# Substitutions in a nanobody against a phage integrase SAM-like domain protein

The target was a phage integrase N-terminal SAM-like domain-containing protein from Haloarculaceae, possibly a single domain of it.

Target sequence: MDLDDRLSEYEAILKYFDEKESSLSDDVLELNQRVLRFFFIEAFPDLSPKETTTEHVRDFLSQLDERDLKHSSKRRYLEVLSAFFSYSLRDEDIGAISFNPPGIVLKTYPRKPESEQ

Starting nanobody, numbered sequentially along the chain: QVQLVESGGGLVQAGGTLKLSCAASGSISSFDLLAWYRQAPGKQRELVASILSSGGTTYADSVKGRFTISKDNAENTLYLRMNSLKPEDTAVYYCKASRLRNLILTSYWGQGTQVTVSS

The predicted pose of the binder on its target:
Amino acid sequence: MDLDDRLSEYEAILKYFDEKESSLSDDVLELNQRVLRFFFIEAFPDLSPKETTTEHVRDFLSQLDERDLKHSSKRRYLEVLSAFFSYSLRDEDIGAISFNPPGIVLKTYPRKPESEQ
Amino acid sequence: QVQLVESGGGLVQAGGTLKLSCAASGSISSFDLLAWYRQAPGKQRELVASILSSGGTTYADSVKGRFTISKDNAENTLYLRMNSLKPEDTAVYYCKASRLRNLILTSYWGQGTQVTVSS
């Protein structure tokens, strides 16, 4: 793997966490760190943020189902991912991320599970 | 534990220039990101500028073209050159050094230096 490509990937996350540390409560920051670690280290360890697709995000949701996460927790994870991608889209200096796959998936993700509608 | 100490603040007239320094007690080359933040009374602390270990820089829109962040790894010092200062730049300026390991951010903050810009 090209080290320059890996550096750009971590720089996007680094800048996001640096700014969010000043604006988020410790609990919310910890949730952000947990979600991004689970997505980029555990679920897709070789995936860069710029290569993320809606298929990766849907696969991620399926992996969360296998771990019996509640619907609200899965939605919360998706909201965290979407916020990261939205931040990175606006950062012209990084230039690593060009669209927001978690945000696209979130638009059709119901607030209540199907069993409760 | 790393200690960060800011200096170079003070009172300056609008249109003036200041250069802030942030001296680190340890090697700044060990950090992934170095930054300047500022906080005006009654407002949230905001990012002013940051510099990555790779050399990439980021600036808040309100300071682009006027402020320059730089670092000197040999002197373990981070700098902020502030040109064309405005009264709205009045704030306490803070130095921050950060590492990201396994997507966990660890940060160290300085105590701050006051910058006051009079009209």

All structures and binding outcomes described here were computed, and none was measured in an experiment.

## Round 1: L33→R and L103→T

Binder L33, in CDR1, had rested against target L14, K15 and D18, while L103, in CDR3, had sat among target Y10, I13, L36, R37 and I41. Replacing both was predicted to destabilize the complex severely, and the starting design remained the current lead. The variant could not be placed reliably on the target. Lost hydrophobic packing was a plausible cause, though either substitution could have been responsible.

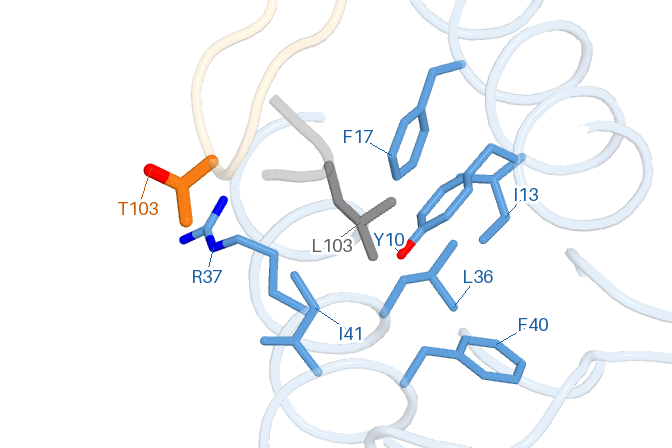
L103→T laid onto the earlier design's pose, with the old side chain gray, the new one orange and target residues, including Y10, I13, L36, R37 and I41, blue. In every panel, a dashed line is a polar contact in that particular model; some don't hold up in repeat predictions, and the text doesn't count them.

## Round 2: L100→P

In the binder's CDR3, L100 had covered target I13, L14 and F17. With proline there, predicted affinity decreased sharply, and no dependable binding geometry emerged. Proline has less reach than leucine and restricts the backbone, so it may have both uncovered this nonpolar patch and distorted the loop.

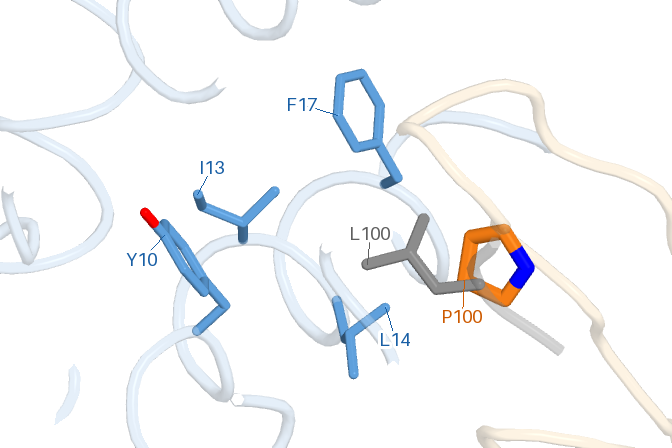
L100→P beside target Y10, I13, L14 and F17.

## Round 3: L33→N

Asparagine replaced binder L33, which had touched target L14, K15 and D18. Predicted affinity was essentially unchanged, and the substitution was not kept. N33 still met L14 and formed a hydrogen bond to D18. However, binder Y37 lost a hydrogen bond to D18, binder T58 lost its bond to K15, and binder K96 no longer packed against D18. The gain and losses seemed to cancel.

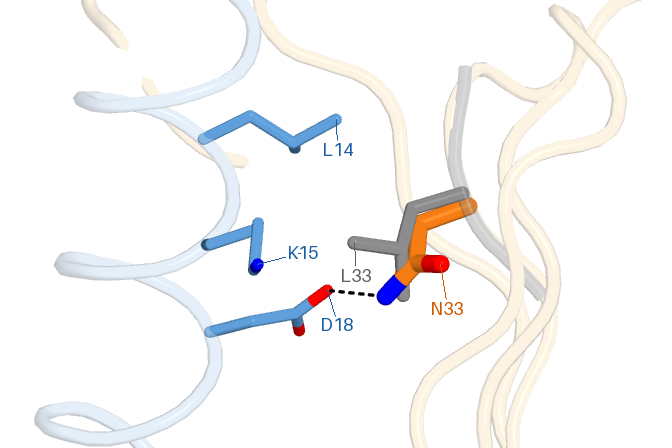
L33→N with target L14, K15 and D18.

## Round 4: T58→S and Y59→F

In CDR2, binder T58 had hydrogen-bonded to target K15, and Y59 had made no lasting contact. The double variant came out ahead in the prediction and became the current lead. S58 kept the bond to K15 and also hydrogen-bonded and packed against target D93, which F59 only grazed. Removing a methyl and a hydroxyl may have let this stretch settle closer to the target loop, but neither substitution could be credited alone.

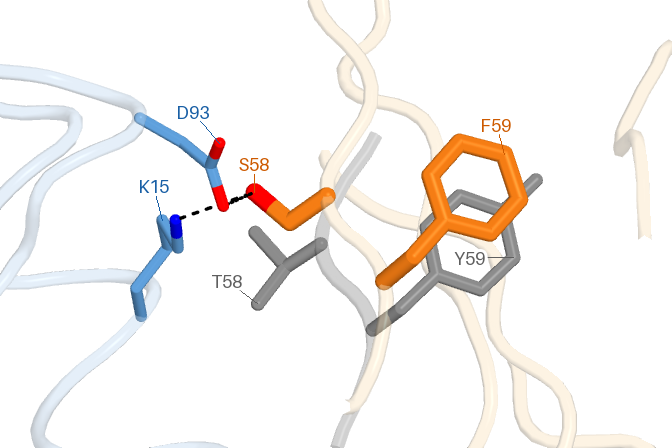
T58→S and Y59→F near target K15 and D93.

## Round 5: D32→S, L100→V and L105→F

Binder D32, in CDR1, had touched target L14, and binder L100 had lain across I13, L14 and F17. Further along CDR3, L105 had contacted target F17 and E21, with a backbone hydrogen bond to Q33. The result was a far poorer predicted binder, with no trustworthy placement. A shorter valine and a bulkier phenylalanine may have spoiled the fit around F17, although the three effects could not be separated.

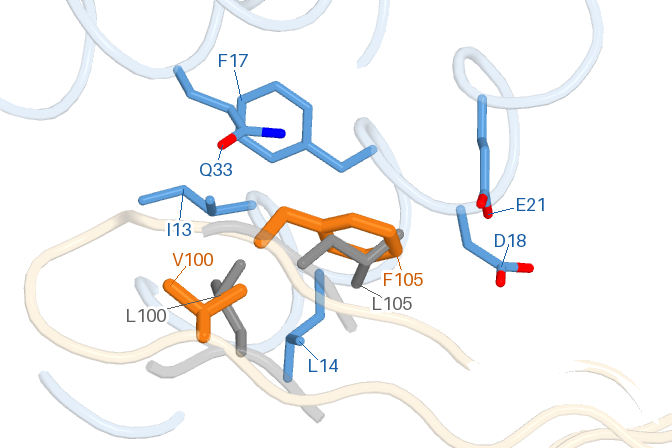
L105→F and L100→V among target I13, L14, F17, E21 and Q33.

## Round 6: F31→I

Binder F31, in CDR1, had no persistent contact with the target. Isoleucine there was predicted to stabilize the complex and was carried into the current lead. I31 made no steady contact either, and binder S58 stopped packing against target D93. The contacts did not explain the gain; an indirect effect on loop shape was one possibility.

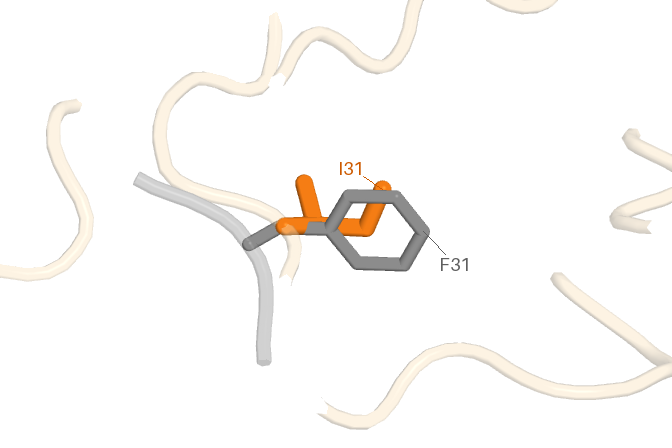
F31→I, with no target residue near enough to be drawn.

## Round 7: S54→R and L105→R

Arginine replaced binder S54, a CDR2 residue hydrogen-bonded to target E11, and binder L105, which had contacted target F17, E21 and Q33. The variant fell far behind the current lead in the prediction, and its position on the target was uncertain. Although both sites faced glutamates, the long arginines may have fitted poorly where a small polar group and a compact hydrophobe had been.

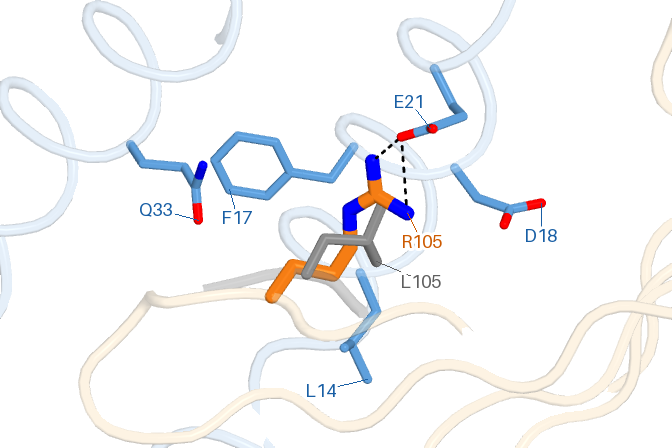
L105→R with target L14, F17, D18, E21 and Q33.

## Round 8: G56→K, F59→Y and R99→S

Neither binder G56 in CDR2 nor R99 in CDR3 had touched the target consistently, and F59 had only brushed target D93. The variant came out level in the prediction and was set aside. K56 formed a salt bridge with target E11, Y59 and S99 made no sustained contact, and binder Y37 lost its packing against target S22. The salt bridge may have been worth little, or the other substitutions may have offset it.

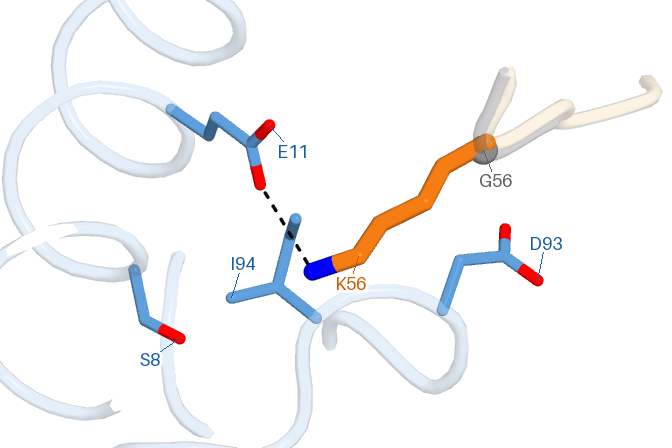
G56→K near target S8, E11, D93 and I94.

## Round 9: I31→F and L52→Y

Binder I31, which had no regular target partner, reverted to phenylalanine, and tyrosine replaced L52, a CDR2 residue lying against target E11 and K15. Predicted affinity decreased. Y52 kept those contacts and reached target L7 and L14, but binder S98 lost its hydrogen bond to target D18, and binder D61 came near the similarly charged target E92. Undoing round 6 could by itself have explained the decline, so tyrosine was not clearly at fault.

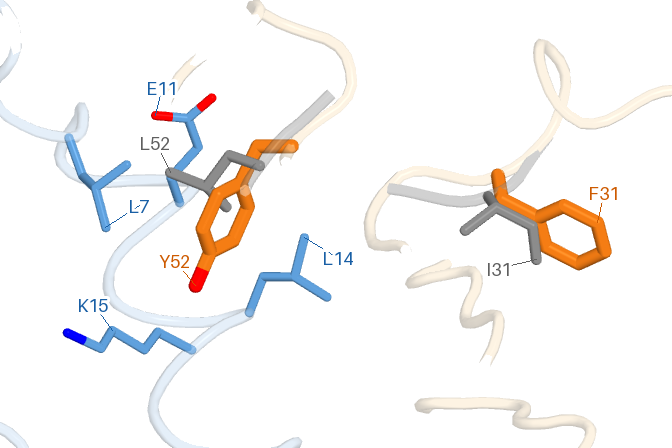
L52→Y and I31→F, shown with target L7, E11, L14 and K15.

## Round 10: L33→D, T57→H and L105→F

In the current lead, L33 met target L14 and D18, T57 in CDR2 skimmed target D93, and L105 contacted target F17, E21 and Q33. Together the substitutions were predicted to destabilize the complex greatly, leaving no credible bound arrangement. D33 would have put a negative charge beside target D18, a likely source of repulsion. L105→F again featured in a large loss, but again not alone.

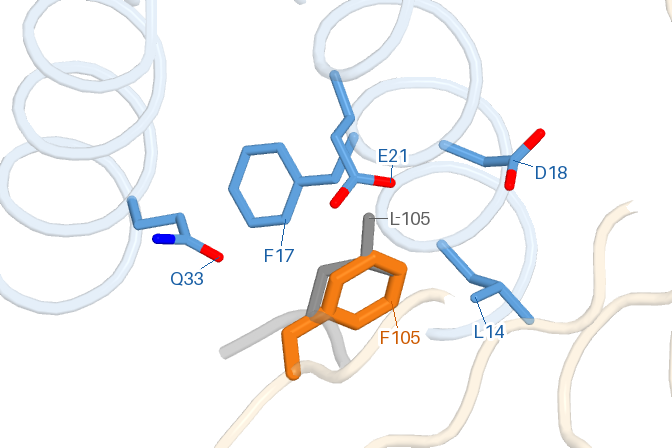
L105→F laid onto the earlier design's pose, beside target F17, D18, E21 and Q33.

## Round 11: L52→F

Binder L52, resting on target E11 and K15, became phenylalanine. This was neither a better nor a poorer predicted binder, so the current lead kept leucine. The ring added contacts with target L14 and I94, and binder S58 regained its packing against target D93. The site apparently had room for an aromatic ring, but broader contact alone brought no advantage.

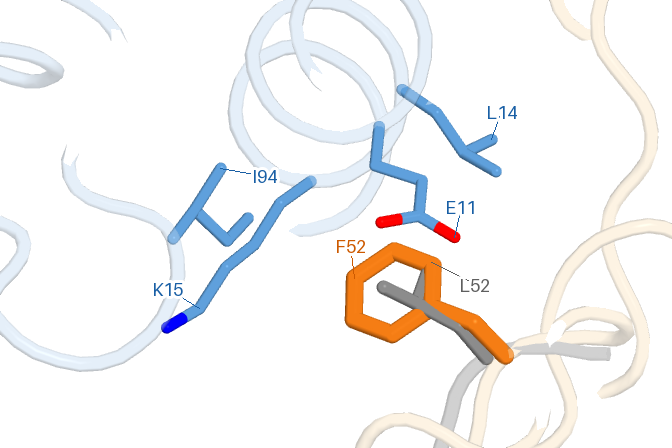
L52→F among target E11, L14, K15 and I94.

## Round 12: L33→R

Arginine replaced binder L33, the neighbor of target L14 and D18, this time as the only substitution. Predicted affinity decreased steeply. R33 retained both contacts and formed a salt bridge with D18, but binder framework residue Y37 lost its hydrogen bonds to the side chain and backbone of D18, along with its contact with target S22. Arginine probably engaged D18 at the expense of more valuable interactions. This substitution could therefore have accounted for round 1, leaving the effect of L103→T unknown.

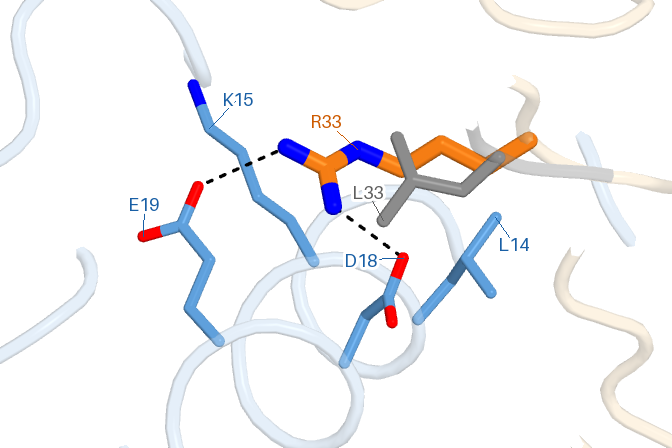
L33→R beside target L14, K15, D18 and E19.

## Round 13: T57→N, S58→A and L100→D

Binder T57 had lightly touched target D93, S58 had hydrogen-bonded to target K15 and D93, and L100 had covered target I13, L14 and F17. The prediction put this variant far behind, without settling on a binding mode. Alanine lacked the serine hydroxyl, and aspartate would have pressed a charge against a nonpolar surface; either could have contributed.

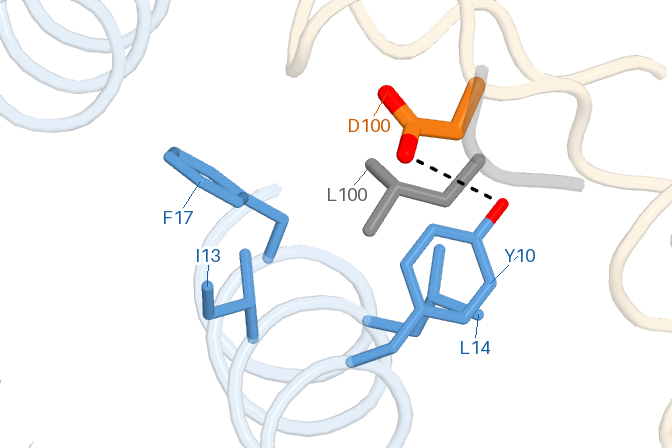
L100→D with target Y10, I13, L14 and F17.

## Round 14: I104→P and S107→L

In the binder's CDR3, I104 had leaned on target R37 and S107 had hydrogen-bonded to target E21. Changing both gave a much poorer predicted binder, whose contacts could not be assigned with confidence. Leucine could not have supplied the side-chain hydrogen bond, and proline may have bent the loop between binder L103 and L105.

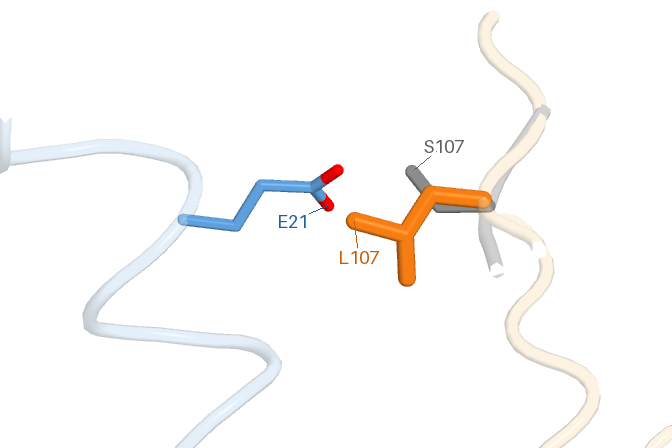
S107→L laid onto the earlier design's pose, next to target E21.

## Round 15: L33→A, L52→V and S98→D

Binder L33 had contacted target L14 and D18, L52 had contacted target E11 and K15, and S98, in CDR3, had hydrogen-bonded to target D18. A large decrease in predicted affinity followed, and no reliable complex was obtained. Shortening two leucines probably left gaps against the helix, while D98 would have faced the like charge of D18.

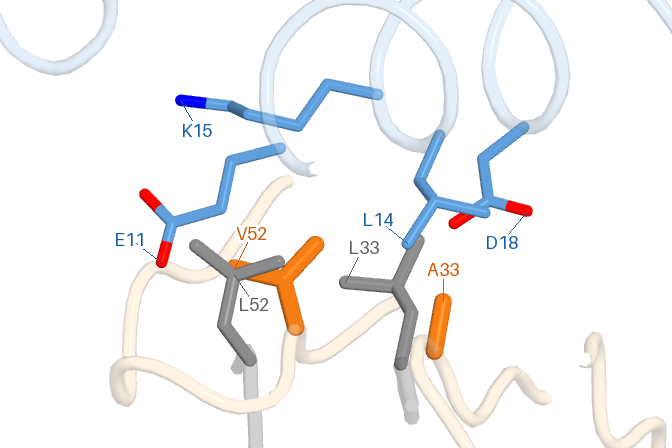
L52→V and L33→A with target E11, L14, K15 and D18.

## Round 16: A35→L, L52→W and S58→G

Binder A35, in CDR1, had just reached target D18. Binder L52 had lain on target E11 and K15, and S58 had bonded to target K15 and D93. The combination was predicted to destabilize the complex strongly, and its geometry stayed unresolved. The two larger side chains may have crowded the interface, while glycine removed a hydrogen-bonding group.

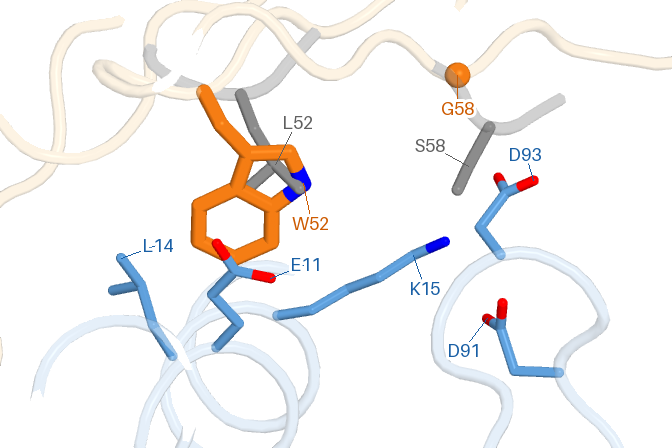
L52→W and S58→G near target E11, L14, K15, D91 and D93.

## Round 17: L52→F, G56→K and L103→V

Binder L52 had touched target E11 and K15, G56 had lacked a steady partner, and L103 had nestled among target Y10, I13, L36, R37 and I41. Predicted affinity increased, and all three substitutions entered the current lead.

F52 packed against target E11, L14, K15 and I94, while K56 lay against target E11 and I94 and formed a salt bridge with E11. V103 contacted target F17, Q33, R37 and I41. Target Y10 now hydrogen-bonded to binder D32 and to the backbone of binder L100. In exchange, binder D32 left target L14, Y37 left target S22, and S58 lost its bond to target K15.

L52→F alone and G56→K in another combination had brought no gain. The smaller valine may have let the loops resettle around Y10, or F52 and K56 may have cooperated around E11 and I94; no variant distinguished these explanations.

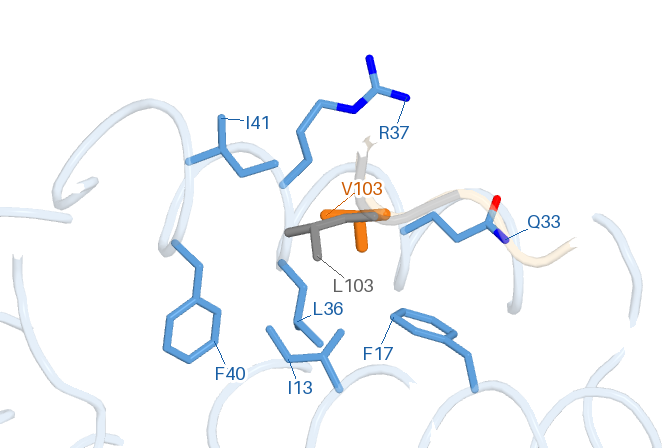
L103→V among target I13, F17, Q33, L36, R37, F40 and I41.

## The final design

The round 17 variant was the best overall and a far better predicted binder than the start, with a confidently modelled interface. It carried F31→I, L52→F, G56→K, T58→S, Y59→F and L103→V.

Final sequence: QVQLVESGGGLVQAGGTLKLSCAASGSISSIDLLAWYRQAPGKQRELVASIFSSGKTSFADSVKGRFTISKDNAENTLYLRMNSLKPEDTAVYYCKASRLRNVILTSYWGQGTQVTVSS

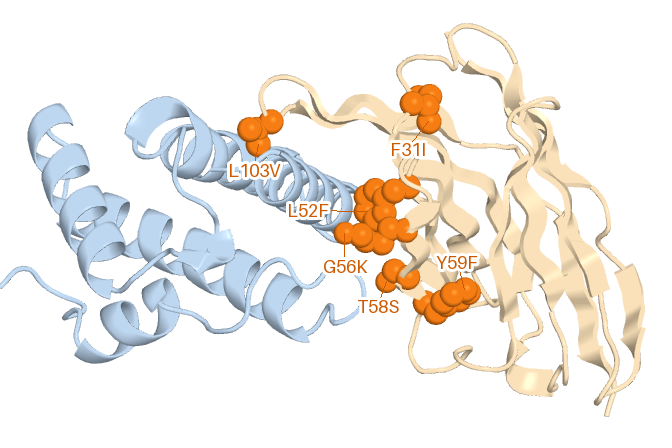
The whole final complex, with the target pale blue, the binder pale orange and the side chains that differ from the start as orange spheres.

## What this target wants from a binder

The predictions favored aliphatic CDR3 side chains on the target's nonpolar helical surface. Binder L100 covered target Y10, I13, L14 and F17, V103 sat by target F17, R37 and I41, and L105 lay over target F17, D18 and E21.

They also favored an intact polar network around target D18 and E21, supplied by binder Y37, K96, S98 and S107. Next to that network, binder position 33 accepted a neutral, medium-sized leucine or asparagine. In CDR2, the preferred combination placed F52 against target L14 and I94, S54 and a positive K56 against target E11, and the small hydroxyl side chain of S58 against target D93. Isoleucine was preferred at binder position 31 despite making no steady contact.

The clearest thing to avoid was arginine at binder position 33, where a new salt bridge came with the loss of established hydrogen bonds, along with proline at 100. Each sharply lowered predicted affinity on its own. Acidic residues at 33, 98 or 100, phenylalanine or arginine at 105, and proline at 104 with leucine at 107 were also disfavored, though only ever in combinations, so their individual costs remained uncertain.